The target is putative odorant binding protein 4 from Pyraloidea: MRYLVQAQTGDEVKQKYLKIIMECLKENPVAPAEIEQMKSGKIPESEQPKCLLACAYRKSGMMDSAGKLSIDGVKQVSQRYFANNPEKLKKSEEFIEACKSVNDEAVSDGDKGCERAALIFKCTVEKAPGFDLI

The starting binder is a nanobody: QVQLVESGGGLVQPGGSLRLSCAASGIILRKYDAGWYRQAPGKQRELVARSYSDGSTNYADSVKGRFTISRDNDKSTVYLQMNSLKPEDTAVYYCNIAKFHYLAPFELQSWGQGTQVTVSS

Predicted complex (target, then binder):
Amino acid sequence: MRYLVQAQTGDEVKQKYLKIIMECLKENPVAPAEIEQMKSGKIPESEQPKCLLACAYRKSGMMDSAGKLSIDGVKQVSQRYFANNPEKLKKSEEFIEACKSVNDEAVSDGDKGCERAALIFKCTVEKAPGFDLI
Amino acid sequence: QVQLVESGGGLVQPGGSLRLSCAASGIILRKYDAGWYRQAPGKQRELVARSYSDGSTNYADSVKGRFTISRDNDKSTVYLQMNSLKPEDTAVYYCNIAKFHYLAPFELQSWGQGTQVTVSS
Repeated sequence: MRYLVQAQTGDEVKQKYLKIIMECLKENPVAPAEIEQMKSGKIPESEQPKCLLACAYRKSGMMDSAGKLSIDGVKQVSQRYFANNPEKLKKSEEFIEACKSVNDEAVSDGDKGCERAALIFKCTVEKAPGFDLI
Repeated sequence: QVQLVESGGGLVQPGGSLRLSCAASGIILRKYDAGWYRQAPGKQRELVARSYSDGSTNYADSVKGRFTISRDNDKSTVYLQMNSLKPEDTAVYYCNIAKFHYLAPFELQSWGQGTQVTVSS
């Protein structure tokens, strides 16, 4: 090989998101018990965990200013994360198609994005394993 | 859906051995960090051993040299070989797997129901 493909490792992506989550926690404090719920794949009913997710999605480029899932933003993250795995990249595109309807769901917080962030998280937890992405 | 089922616990004399198994279904085990945790009555759950997806391992100081974590990716199973067991190893042992996805930006974890290990004193 004449060059190495610039792909993010799982650890590099995880460390990036840990930093983003810590920054977002300053604006969106979440109790430790609620963090543990989210680690189990569940969304607490209070608003702060949902807004924590929205903050994280915005800082990573995966939510737009209207509070919607940025399809192009997610595709860019997928391409970096799965650069060395074309089959996973294709599965990721199918997964994005399966979850893009979160943008069509009615929400009550306008473009704040907190409610839609919860829908994005829920869809990911429910569907990503079926595409072999978790 | 992910399911983790532990087995291999039981009653054993001090100095004895047990091998715990964790059958993982609904995932490709090779891509996950996997671990064993334990919880004794009245105590917090603690890490015993962890097998990272990159092949590295980590052990609690109290079990180093006595316990060995391993995995068989073809059988989708995580093991804990427990040698030189002591009464203080008495606990419920839980299997855990963890994985990250950028649209679920927490390390998602799944837990088994646990298997009891009792070392009679």

The site is largely helical. The binder's CDR3 loop lies against target residues such as Tyr17, Tyr57, Met62, Phe82, Phe95 and Phe121, while CDR1 sits near the target's tail, Asp132 to Ile134. Numbering is sequential along each chain and follows no antibody scheme. All structures and outcomes here are model predictions, not experimental results.

## Trial 1: positions 100 and 105

Would Phe100Gly with Pro105Phe give a better binder? No, a worse one is predicted. Glycine gives up Phe100's packing against target Lys14 and Tyr17. Phe105 trades target Leu53 for Ala56, Tyr57 and Met62. Either mutation could be responsible.

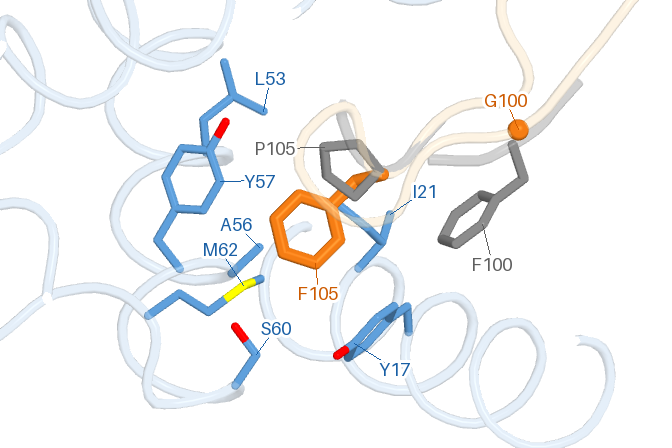
Pro105Phe and Phe100Gly near target Tyr17, Leu53 and Tyr57, with old side chains gray, new ones orange and target residues blue. In every panel, a dashed line is a polar contact in that particular model; the text follows the consensus of the predictions, so the two can differ.

## Trial 2: position 103

Does Leu103Tyr do anything to binding? Not really; it is predicted to be neutral. Tyrosine reaches target Val77 and Phe82 and hydrogen-bonds to Ser78, but the binder's His101 and Tyr102 lose some packing, which may offset this. Leucine stays.

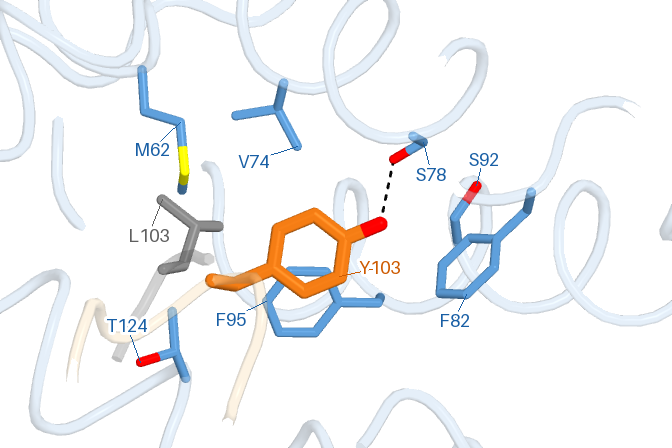
Leu103Tyr near target Ser78, Phe82 and Phe95.

## Trial 3: positions 102 and 108

Do Tyr102Leu and Leu108Gly push affinity up or down? Down, in the prediction. Leu102 loses tyrosine's contact with target Phe82 and its hydrogen bond to Ser78, while Gly108 gives up target Val125. Both remove packing, and their effects cannot be separated.

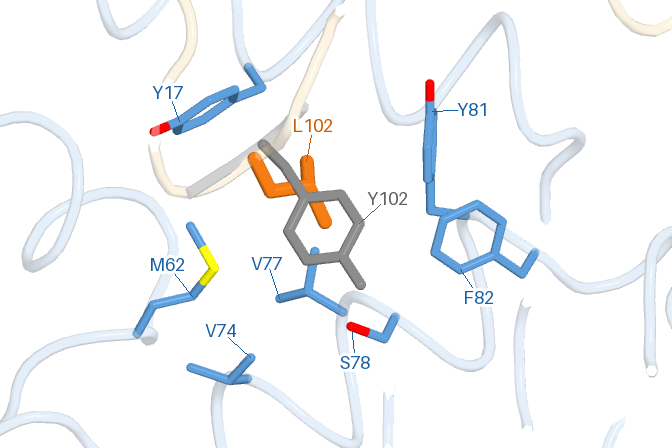
Tyr102Leu near target Ser78, Tyr81 and Phe82.

## Trial 4: position 100

Does Phe100Ile damage binding? It doesn't; predicted binding holds steady. Isoleucine still rests on target Lys14 and exchanges Tyr17 for Val13, suggesting that another sizeable hydrophobic side chain can serve here. With no gain, Phe100 remains.

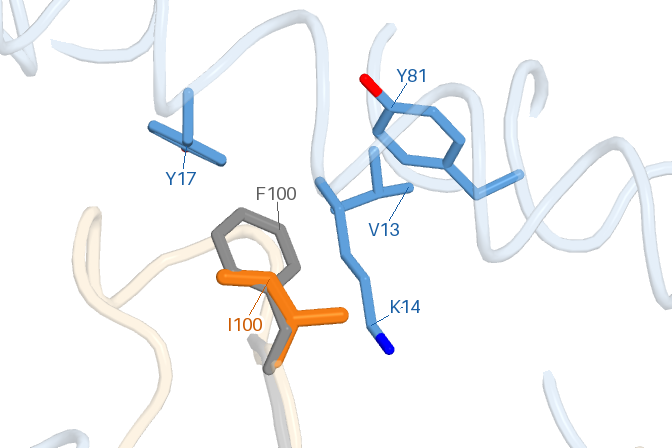
Phe100Ile near target Val13, Lys14 and Tyr17.

## Trial 5: position 102

Would Tyr102Phe make a better binder? No, an equivalent one is expected, so tyrosine stays. The hydrogen bond to target Ser78 disappears, but the ring still meets target Met62, Val77, Tyr81 and Phe82. The hydroxyl seems dispensable.

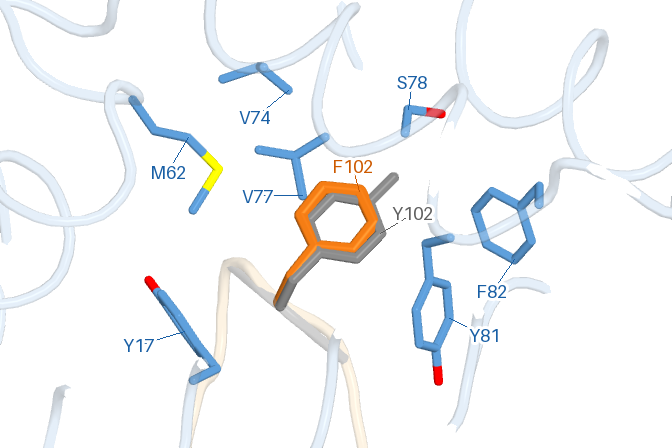
Tyr102Phe near target Ser78, Tyr81 and Phe82.

## Trial 6: positions 31 and 103

Do Lys31Tyr and Leu103Tyr together change binding? Yes, they are predicted to strengthen it, and both enter the current lead. Tyr103 again reaches target Ser78 and Phe82, but was neutral alone, which points to position 31 in CDR1. Tyr31 only grazes target Asp132, so the benefit may come from removing a positive charge near target Lys88.

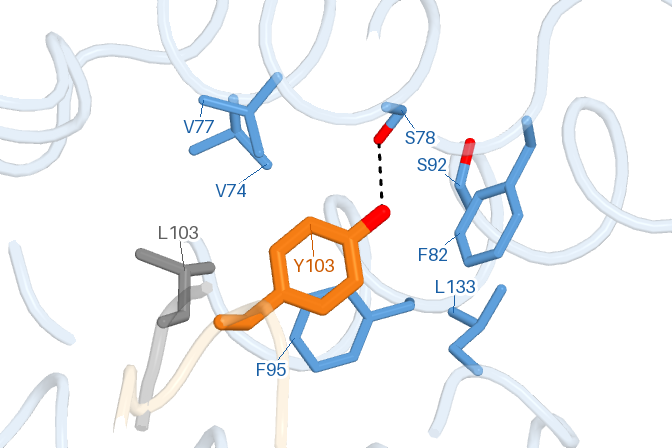
Leu103Tyr near target Ser78, Phe82 and Phe95.

## Trial 7: position 108

Which way does Leu108Phe move affinity? Down, by the model's estimate. The ring keeps leucine's contacts with target Lys39, Gly41 and Val125 and adds Phe121, but the binder's Ala104 loses a backbone hydrogen bond to target Tyr57. The extra bulk may unsettle the loop.

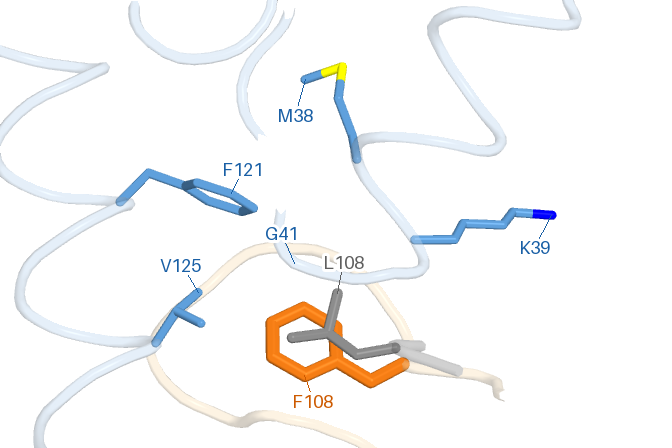
Leu108Phe near target Lys39, Phe121 and Val125.

## Trial 8: position 105

Does Pro105Val harm binding? It doesn't; predicted binding improves, and valine joins the current lead. It retains proline's packing on target Tyr17 and Tyr57 and adds Ala56, so a compact branched side chain may fit this hydrophobic patch better. CDR1 also gains contacts with target Asp132 and Leu133, while several binder residues leave target Ile134.

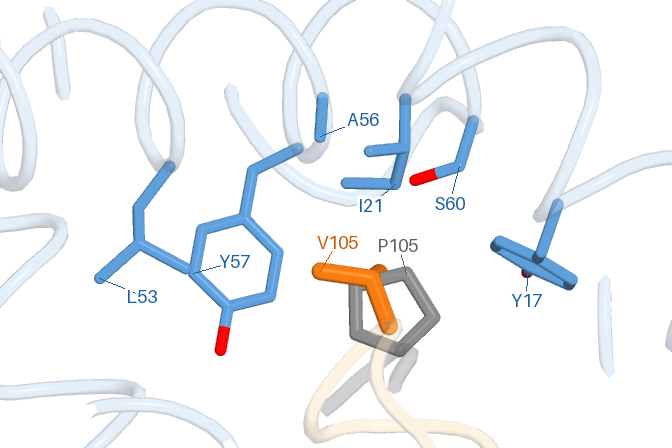
Pro105Val near target Tyr17, Ala56 and Tyr57.

## Trial 9: position 106

Would Phe106Leu improve on the current lead? No, it is modelled as a worse binder. Leucine keeps target Ile21 and Met38 but swaps Leu53 for Phe121, and CDR1 loses its recent gains. The larger ring probably fills this nonpolar space better.

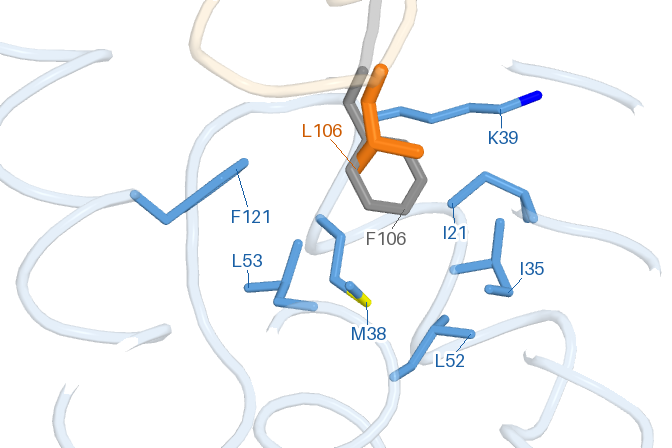
Phe106Leu near target Ile21, Met38, Leu53 and Phe121.

## Trial 10: position 102

Does Tyr102Ser affect binding? Yes, it is predicted to weaken it. Tyrosine lies against target Val13, Tyr81 and Phe82, whereas serine touches only target Tyr17. A hydroxyl apparently cannot stand in for ring packing.

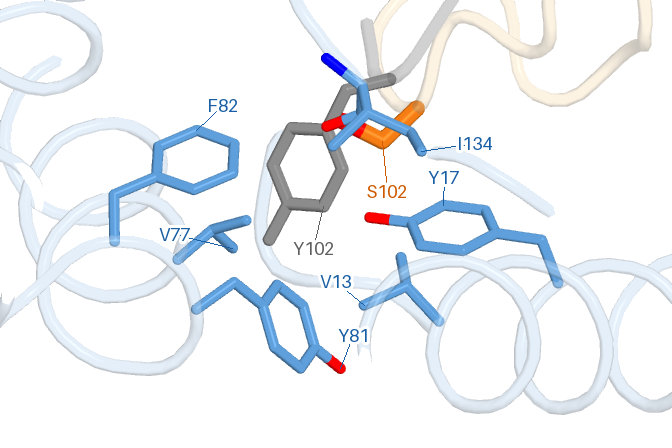
Tyr102Ser near target Tyr17, Tyr81 and Phe82.

## Trial 11: positions 104 and 107

Do Ala104Gly and Glu107Ile raise or lower affinity? They lower it sharply in the prediction. Ala104 had nestled against target Phe121 and Thr124, while Glu107 only brushed target Lys39. The variant cannot be placed reliably, so its contacts offer no explanation and neither mutation can be singled out.

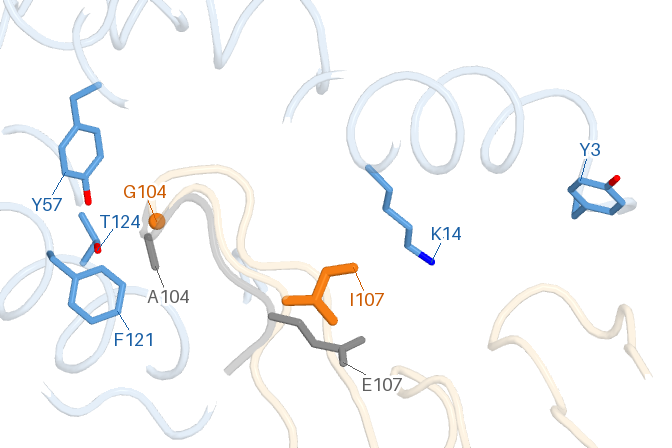
Ala104Gly and Glu107Ile with target Lys14, Phe121 and Thr124.

## Trial 12: position 102

Does Tyr102His hurt binding? It doesn't; computed binding is stable, and tyrosine is retained. Histidine exchanges target Val13 for Tyr17 while keeping Tyr81 and Phe82. Set beside phenylalanine and serine, this suggests that a flat aromatic ring is what counts.

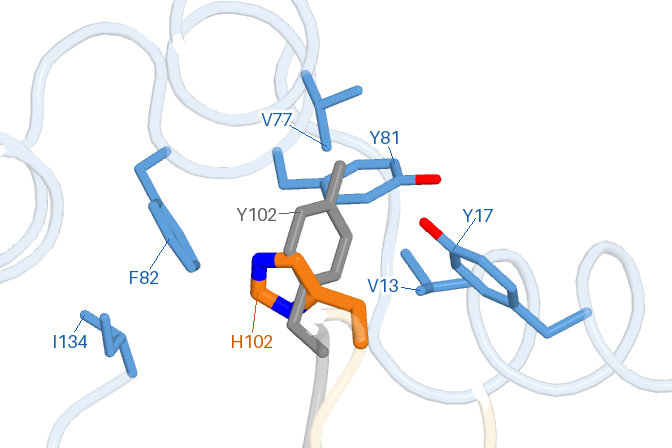
Tyr102His near target Tyr17, Tyr81 and Phe82.

## Trial 13: positions 31 and 103

Would Tyr31Met with Tyr103Trp yield a better binder? No, a comparable one is predicted, and neither is adopted. Tryptophan reaches target Leu69, Ile96, Cys99 and Ile120 but loses hydrogen bonds to Ser78, Ser92 and Thr124. Met31 keeps target Asp132 and lets go of Leu133. Gains and losses may cancel.

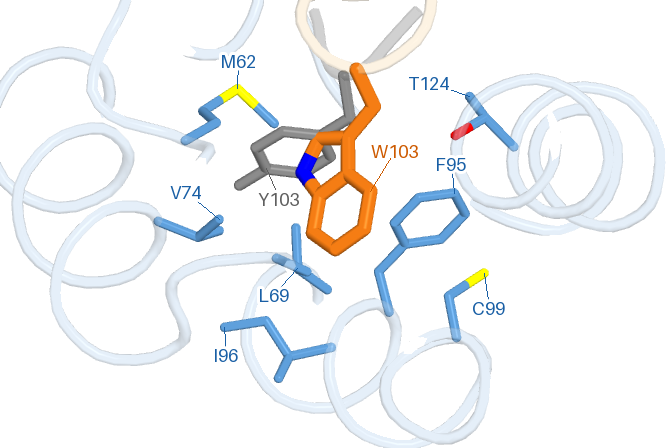
Tyr103Trp near target Leu69, Phe95, Ile96 and Cys99.

## Trial 14: positions 101 and 108

Do His101Phe and Leu108Glu alter binding? Yes, they are predicted to weaken it greatly. His101 had rested on target Ala128, and Leu108 on target Lys39. One mutation removes a polar ring and the other puts charge in place of a hydrophobic side chain, but with no dependable bound structure the cause stays open.

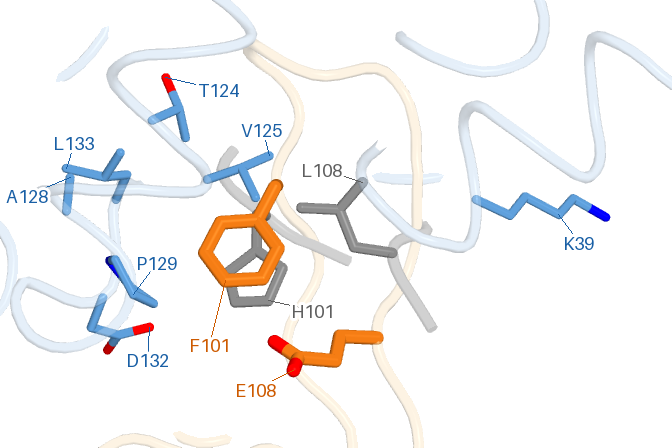
Leu108Glu and His101Phe with target Lys39, Val125 and Ala128.

## Trial 15: position 108

Does Leu108Tyr send affinity up or down? Far down, the model predicts. Tyrosine touches target Ser40 in place of Lys39, and the binder's His101 leaves target Ala128. These small shifts hardly explain so large a drop, though the phenylalanine result also suggests that rings fit poorly here.

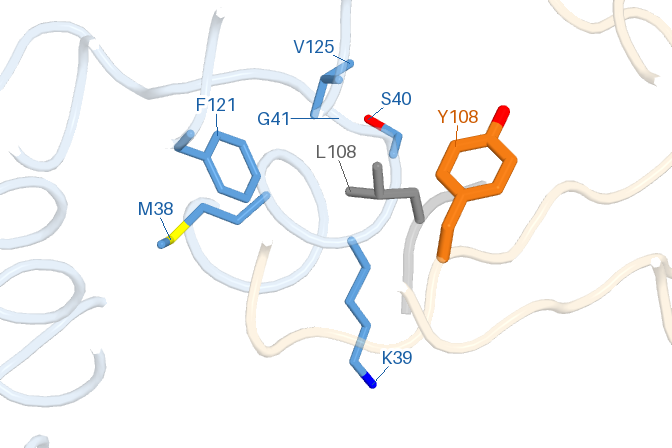
Leu108Tyr near target Lys39, Ser40 and Val125.

## Trial 16: positions 31 and 106

Do Tyr31Ser and Phe106Tyr damage binding? They do; predicted binding suffers badly. Ser31 makes no lasting contact, and the binder's Ile28 and Tyr32 lose hydrogen bonds to target Asp132. Tyr106 trades target Leu53 for Lys39 and brings a hydroxyl to a nonpolar patch. Both may contribute.

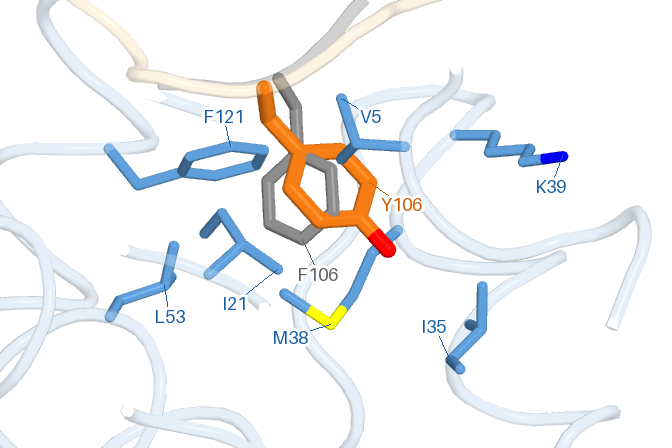
Phe106Tyr near target Ile21, Met38, Lys39 and Leu53.

## Trial 17: position 103

Would Tyr103Gln give a better binder? Yes, a better one is predicted, and it becomes the current lead. Glutamine gives up target Met62, Val74, Ser78 and Ser92, but keeps the backbone hydrogen bonds to target Tyr57 and Thr124 and packing on Phe95. The binder's Tyr102 now reaches target Met62 and Ile134. A slender polar side chain may let its neighbour settle, although the contacts do not fully explain the gain.

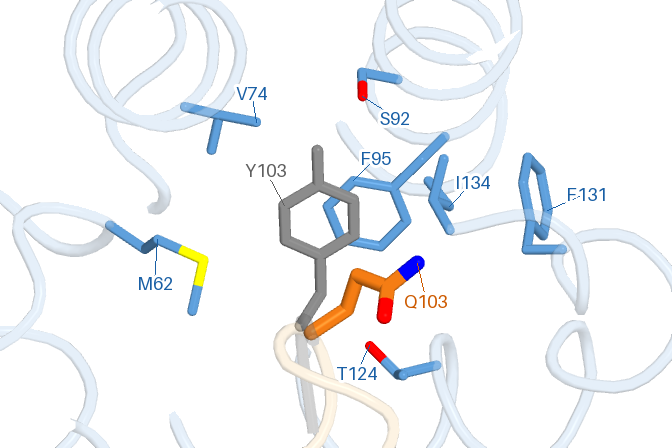
Tyr103Gln near target Met62, Phe95, Thr124 and Ile134.

## Trial 18: position 31

Does Tyr31Lys make any difference to binding? Yes, it weakens it in the prediction, so tyrosine stays. Lysine forms a salt bridge with target Asp132, but loses Leu133 and returns a positive charge near target Lys88. The binder's Ile28 and Tyr32 also lose their hydrogen bonds to Asp132. The salt bridge apparently cannot repay these costs.

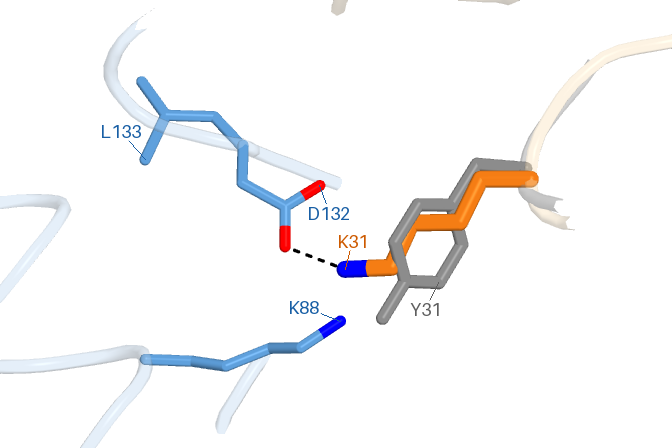
Tyr31Lys near target Lys88, Asp132 and Leu133.

## What the target wants

The best design carries Lys31Tyr, Leu103Gln and Pro105Val. It is predicted to bind far better than the start, with a confidently modelled interface: QVQLVESGGGLVQPGGSLRLSCAASGIILRYYDAGWYRQAPGKQRELVARSYSDGSTNYADSVKGRFTISRDNDKSTVYLQMNSLKPEDTAVYYCNIAKFHYQAVFELQSWGQGTQVTVSS

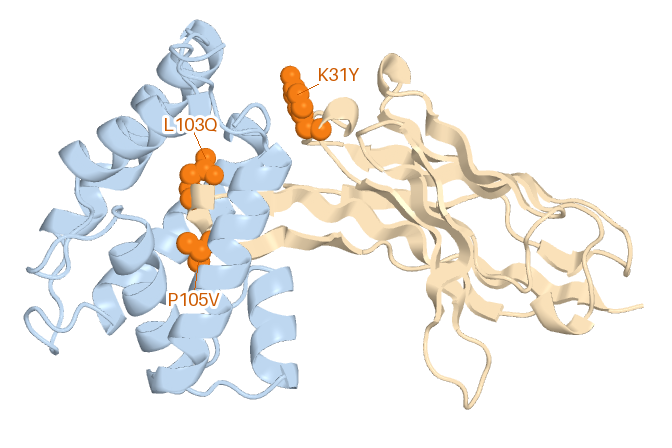
The final complex, with the target pale blue, the binder pale orange and side chains that differ from the start as orange spheres.

The binder's CDR3 carries most of the interface. The predictions favor an aromatic ring at 102 against target Tyr81 and Phe82, glutamine at 103 beside target Phe95 and Thr124, and valine at 105 against target Tyr17, Ala56 and Tyr57. They also favor phenylalanine at 106 among target Ile21, Met38 and Leu53, and leucine at 108 by target Lys39 and Val125. Position 100 accepts phenylalanine or isoleucine. In CDR1, they favor uncharged Tyr31, which joins Ile28 and Tyr32 around target Asp132.

The predictions argue against lysine at 31, serine at 102, leucine at 106 and aromatic rings at 108, and show no advantage for extra bulk at 103. The binder's His101, Ala104 and Glu107 change only in pairs that fare much worse, so keeping them is prudent, although their individual roles remain untested.